Engineer: The target is the flagellar protein FliJ from Listeria, with this sequence: MTEESRRIRRKQEEEEAVFLREKQGLMNQGEALYQQKIETIRALDDLADRTRYYLQDFVADRSDLNQAFHMIGSASDEVTMVYRKEEDALTYKIEELEKKHRKKQAEYEQELLDTRGEQ

The starting design is a 73-residue minibinder: SNKEVVREFRDIVERTIEELKKAGASDEVKAQYALQFLALFFAAVASGKLTFRSFPDLTEILEEALDLLFGEQ

Predicted structure:
Amino acid sequence: MTEESRRIRRKQEEEEAVFLREKQGLMNQGEALYQQKIETIRALDDLADRTRYYLQDFVADRSDLNQAFHMIGSASDEVTMVYRKEEDALTYKIEELEKKHRKKQAEYEQELLDTRGEQ
Amino acid sequence: SNKEVVREFRDIVERTIEELKKAGASDEVKAQYALQFLALFFAAVASGKLTFRSFPDLTEILEEALDLLFGEQ
């Protein structure tokens, strides 16, 4: 293994390490995002339960209470959609990172082949 | 910022609860203010002043308000 081939392999290994670190960061963001979604939906469900528990006997116009439930339910539906959109954006970022990684690895492999051919 | 708006909402809610207790407000009056807190929260979300990432903090404020207004303790 020549000095130039050794240098190229070191760069290849460094790129792999950066890629794996960046990919793990995005995967961690996805897990945090999923947990935040679940927590938020559970918080809205608990709020609905507490609203009914405390207010049902004291609200003269039942339509006001039903409107509150509708608002909470609509918020839960919208949270689901917003977090899905953010999950899709993370998936796209991971896919682009993987594509960039494959391209860089292929470039280093070609450099290694070129170095061997010169020798 | 979202954290500043959440703090402002908490301050409004806490001050309102103190005034309701000082006035000896009925449970029916307390319930109407609780509905207004909910409406204010969702109006702020709809206007774009708050994001859904703030919802756990805001629901905690609202649930604490309900406990303070109607709780046995």

Where do they meet?

Analyst: The structures and binding outcomes here are all computed predictions, not measurements. The binder's second and third helices cover a largely hydrophobic stretch of FliJ. Helix 2 meets target Leu47, Leu55, Phe58, Val59 and the area around Ile72. Helix 3 runs along the target from Gln36 to Phe58, and its beginning also touches target Glu78, Val79 and Val82. Each step is compared with the working design, the best so far.

Engineer: What happens to affinity with aspartate in place of Gln32 in the binder?

Analyst: Predicted affinity holds steady. Gln32, on helix 2, only grazes target Val59 and Asp64, and the aspartate makes no consistent contact. There is probably little to lose here. The working design stays as it is.

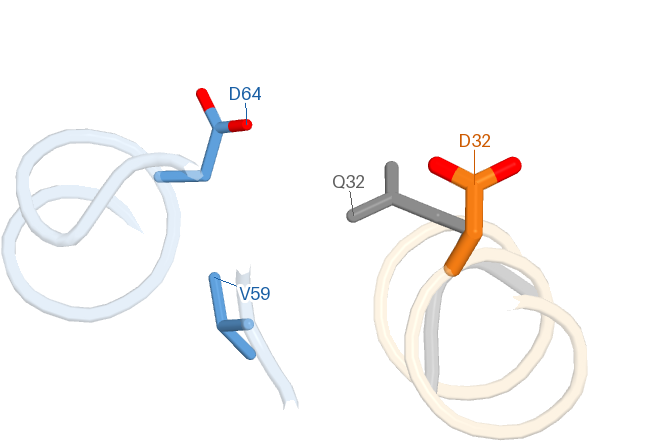
Aspartate in place of binder Gln32 near target Val59 and Asp64, with the old side chain gray, the new one orange and target residues blue. Only one of the repeated predictions is pictured each time, with dashes for its possible hydrogen bonds; the discussion ignores those that don't recur across predictions.

Engineer: Is binding worse or better with methionine in place of Thr59?

Analyst: Far worse, by prediction. Thr59, on helix 3, rests against target Ala43 and Leu47. Methionine also reaches target Leu44, but binder Arg53 loses its hydrogen bond to target Gln36 and its salt bridge to Glu86. The longer side chain may wedge the helices out of a close fit, so threonine stays.

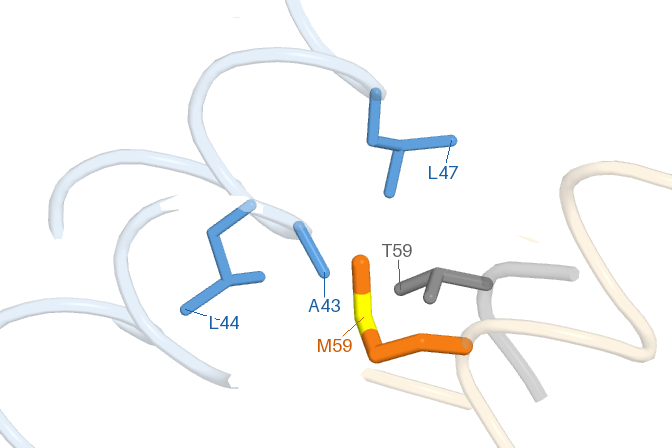
Methionine in place of binder Thr59, with target Ala43, Leu44 and Leu47.

Engineer: Should I expect phenylalanine in place of Leu38 to boost binding?

Analyst: No, expect a decline. Leu38, on helix 2, touches target Leu47, and the ring extends that to Thr51 and Ile72. Meanwhile binder Arg53 stops packing against target Gln36, and binder Pro56 leaves target Glu39. Making room for a rigid ring may disturb the fit elsewhere. Leucine is kept.

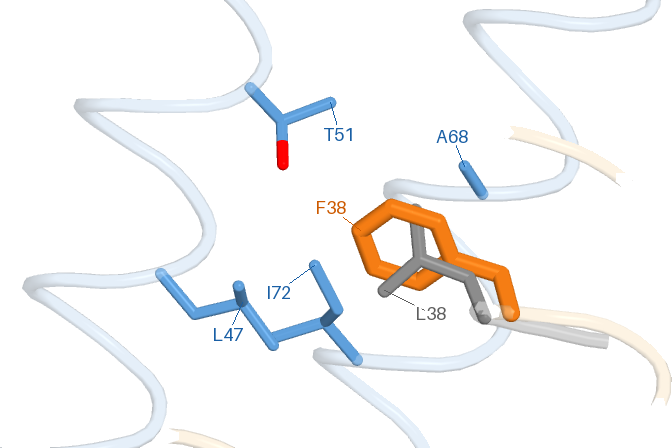
Phenylalanine in place of binder Leu38, with target Leu47, Thr51, Ala68 and Ile72.

Engineer: How does affinity respond to aspartate in place of Leu66?

Analyst: Predicted affinity falls sharply. Leu66, on helix 3, lies against target Arg50 and Tyr54. The variant cannot be placed reliably on the target, so its contacts are unknown. Aspartate probably removes hydrophobic cover from the tyrosine ring and the arginine's carbon chain, while putting a charge where water is scarce. The change is dropped.

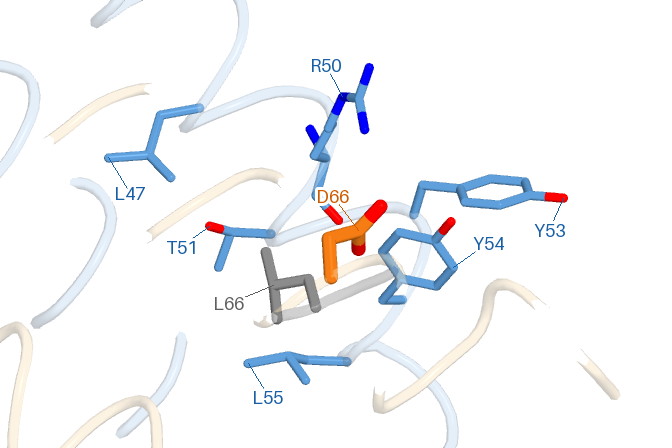
Aspartate in place of binder Leu66, laid onto the earlier design's pose, with target residues including Arg50 and Tyr54.

Engineer: Is binding worse or better with tryptophan in place of Phe55?

Analyst: Neither; the prediction is about the same, and phenylalanine stays. From helix 3, both rings contact target Thr40, Leu44 and Val79, and tryptophan adds Ala75. Binder Arg53 again loses its hydrogen bond and salt bridge. Either the added contact offsets that, or those links matter little and do not explain the methionine result.

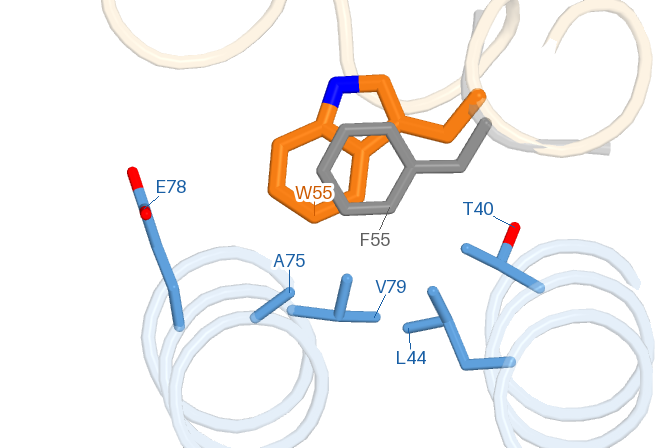
Tryptophan in place of binder Phe55, with target Thr40, Leu44, Ala75, Glu78 and Val79.

Engineer: Should I expect a boost from isoleucine in place of Phe52?

Analyst: Yes, a boost is predicted. Phe52, at the start of helix 3, meets target Glu78, Val79 and Val82. Isoleucine keeps these and adds Tyr83, and binder Thr59 now reaches target Leu44, though some packing against target Gln36 and Glu39 goes. A compact, branched side chain may nest better among the valines. Ile52 joins the working design.

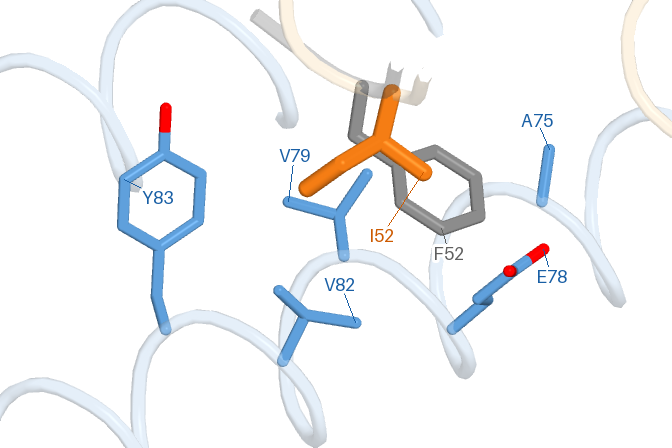
Isoleucine in place of binder Phe52, with target Ala75, Glu78, Val79, Val82 and Tyr83.

Engineer: What happens to affinity with leucine in place of Glu63?

Analyst: Modelled affinity falls. Glu63, on helix 3, sits near the like charge of target Asp46, but it also lies against Leu47 and Arg50 and hydrogen-bonds to the Leu47 backbone. Leucine removes the repulsion and adds target Ala43, yet loses that bond, and binder Ile52 slips off target Glu78 and Val79. The polar link may be worth more than the repulsion costs. Glutamate stays.

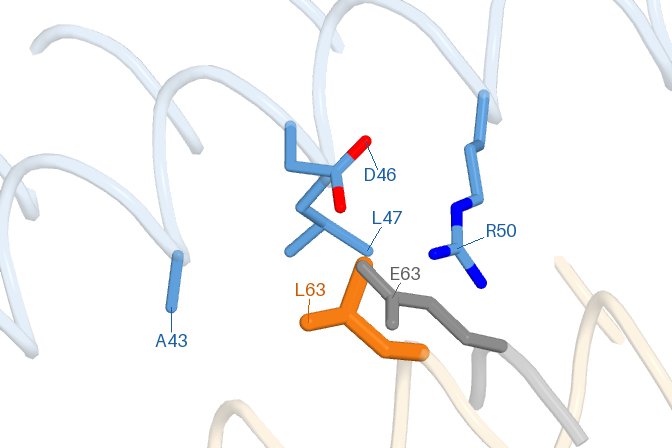
Leucine in place of binder Glu63, with target Ala43, Asp46, Leu47 and Arg50.

Engineer: Is binding worse or better with arginine in place of Phe41?

Analyst: Worse, in the prediction. Phe41, on helix 2, only brushes target Leu47, and arginine finds no lasting partner. Binder Phe42 gains target Leu44 and Leu47, so the contacts do not readily explain the decline. A charge may be unwelcome beside this hydrophobic surface. Phenylalanine remains.

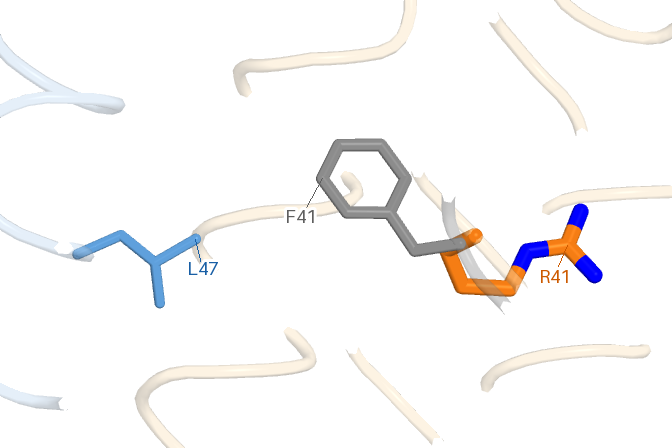
Arginine in place of binder Phe41, near target Leu47.

Engineer: Should I expect isoleucine in place of Phe55 to boost binding?

Analyst: Yes, expect a boost. In the working design, Phe55 touches target Thr40, Leu44, Ala75 and Val79, while isoleucine keeps only Thr40 and Leu44. On helix 2, however, binder Leu35, Ala39 and Phe42 gain target Leu65, Met71 and Leu44, respectively. Since tryptophan brings no benefit, less bulk here may let the neighboring helix settle closer. Ile55 is carried forward.

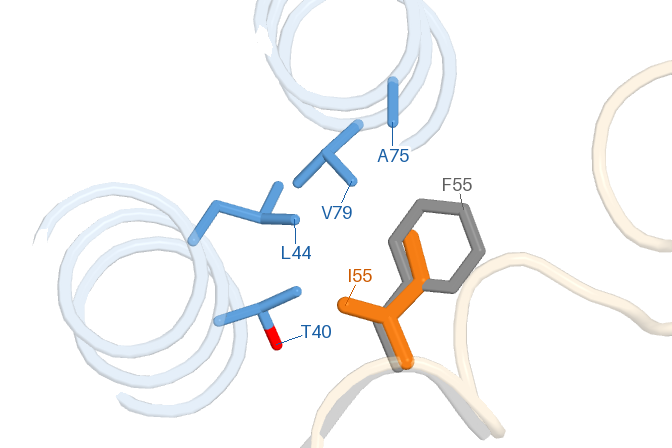
Isoleucine in place of binder Phe55, with target Thr40, Leu44, Ala75 and Val79.

Engineer: What does lysine in place of Asp27 do to affinity?

Analyst: Computed affinity holds steady. Either side chain leans on target Phe58 from the start of helix 2. That loop residue is uncharged, which may be why reversing the charge matters so little. Aspartate stays.

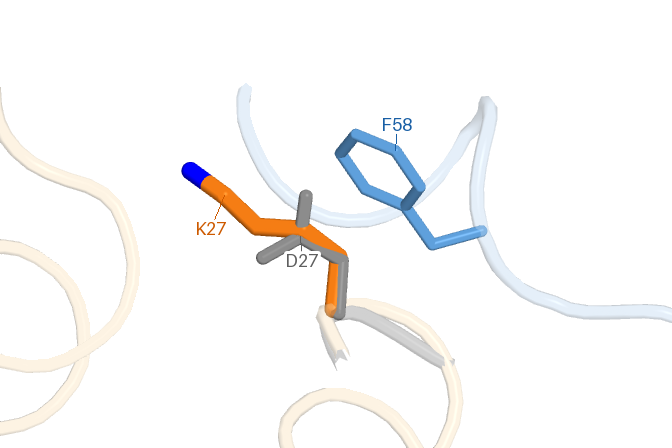
Lysine in place of binder Asp27, beside target Phe58.

Engineer: Is binding worse or better with isoleucine in place of Ala34?

Analyst: Neither; predicted binding is essentially unchanged. Both residues touch target Leu55 from helix 2. Binder Ala31 now meets that leucine too, and binder Leu38 reaches target Ile72. There seems to be room for a larger hydrophobic group but no reward for it, so alanine is kept.

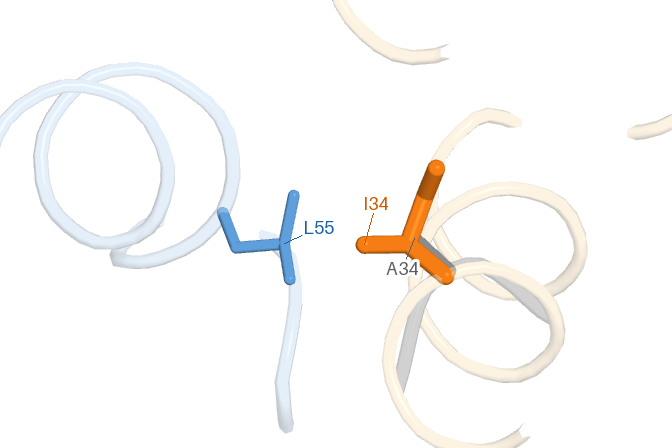
Isoleucine in place of binder Ala34, beside target Leu55.

Engineer: Is a boost likely with asparagine in place of Glu63?

Analyst: No, expect no change. Asparagine gives up the packing and backbone hydrogen bond at target Leu47, but stays against Arg50 and hydrogen-bonds to it. Taken with the leucine result, this suggests that hydrogen bonding matters more here than negative charge. The working design keeps Glu63.

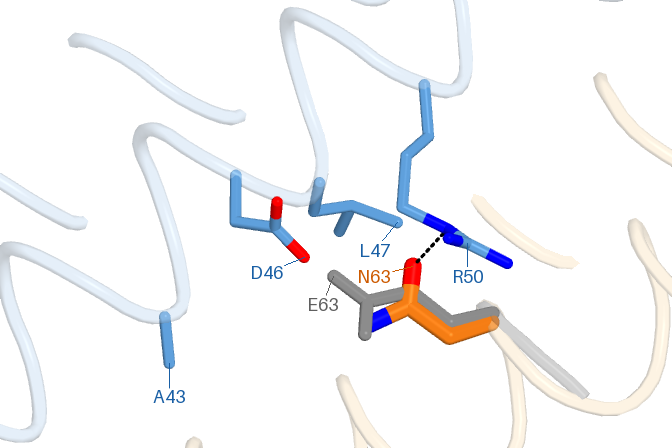
Asparagine in place of binder Glu63, with target Ala43, Asp46, Leu47 and Arg50.

Engineer: What happens to affinity with valine in place of Leu38?

Analyst: It stays level in the prediction. Valine trades leucine's contact with target Leu47 for Ala68 and Ile72. The position seems to accept either modest aliphatic side chain more readily than a phenylalanine ring. Leucine remains.

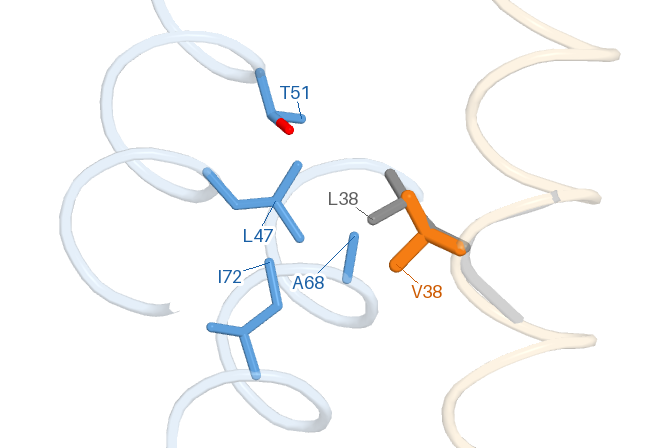
Valine in place of binder Leu38, with target Leu47, Thr51, Ala68 and Ile72.

Engineer: Is binding worse or better with tyrosine in place of Pro56?

Analyst: Better, as modelled. Pro56, early in helix 3, touches only target Thr40 in the working design, whereas tyrosine spans Glu39, Thr40 and Ala43. Helix 2 contacts shift too: binder Phe41 gains target Leu44 and Ala75, binder Leu38 moves from target Leu47 to Ile72, and binder Leu35 and Ala39 lose target Leu65 and Met71. The ring's wider coverage probably helps, though removing proline may also relax the backbone. Tyr56 enters the working design.

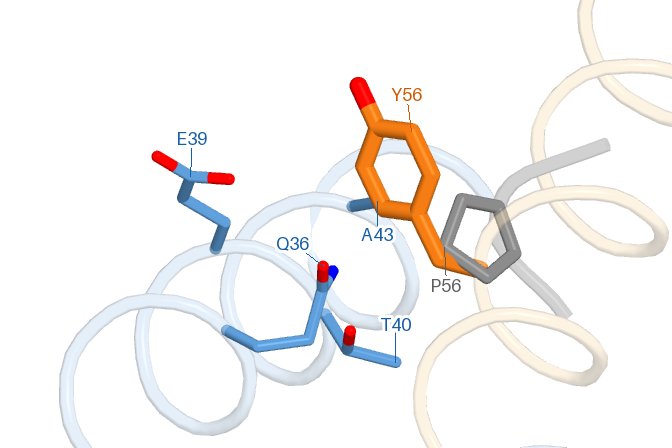
Tyrosine in place of binder Pro56, with target Gln36, Glu39, Thr40 and Ala43.

Engineer: Should I expect asparagine in place of Gly71 to boost binding?

Analyst: No, expect about the same. Gly71, at the end of helix 3, hardly reaches target Tyr54. Asparagine rests against it and forms a hydrogen bond, and binder Ile52 gains target Lys37. A bond at the rim may do little more than replace one to water. Glycine stays.

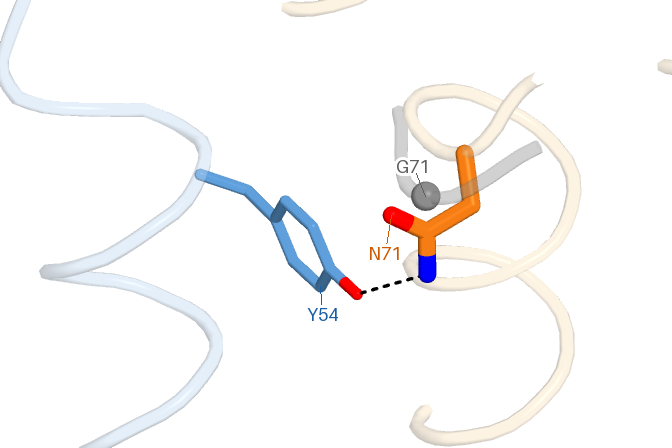
Asparagine in place of binder Gly71, beside target Tyr54.

Engineer: How does affinity respond to threonine in place of Asp27?

Analyst: Predicted affinity holds steady. Threonine touches target Phe58 as aspartate does, although binder Phe70 loses its contact with that ring. As with lysine, the position appears tolerant, and the change is not carried forward.

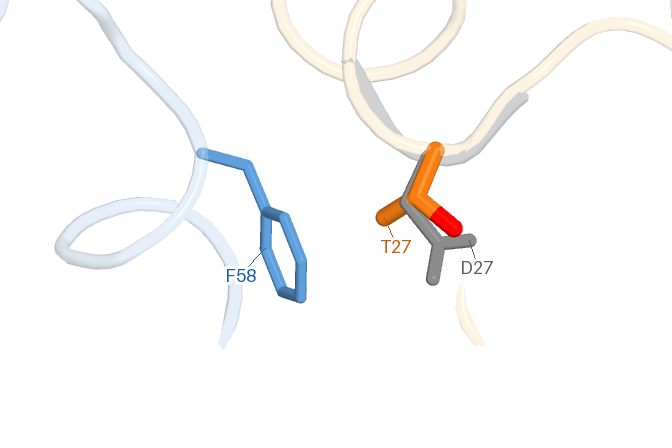
Threonine in place of binder Asp27, beside target Phe58.

Engineer: Which design is best overall?

Analyst: The one with isoleucine in place of Phe52, isoleucine in place of Phe55 and tyrosine in place of Pro56. It is predicted to bind far better than the start, with a confidently modelled interface. Its sequence is: SNKEVVREFRDIVERTIEELKKAGASDEVKAQYALQFLALFFAAVASGKLTIRSIYDLTEILEEALDLLFGEQ

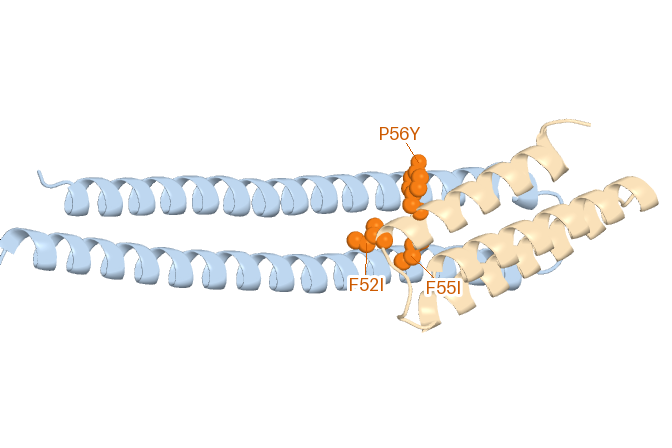
The whole final complex, with the target pale blue, the binder pale orange and side chains that differ from the start as orange spheres.

Engineer: What does this target want from a binder?

Analyst: The predictions favor a hydrophobic face with carefully sized side chains. On helix 3, that means isoleucine at 52 and 55, toward target Thr40 and Val79, and tyrosine at 56, across target Glu39, Thr40 and Ala43. Further along, they favor small threonine at 59, a hydrogen-bonding residue at 63, and leucine at 66 against target Arg50 and Tyr54. Binder Asp67 makes polar links to that same pair, and binder Phe70 covers target Tyr54, Leu55 and Phe58, though no step tests either.

On helix 2, they favor leucine or valine at 38 and phenylalanine at 41, while binder positions 27, 32 and 34, like 71 on helix 3, tolerate the changes tried. They argue against phenylalanine at 38, arginine at 41 and leucine at 63, and most strongly against methionine at 59 and aspartate at 66.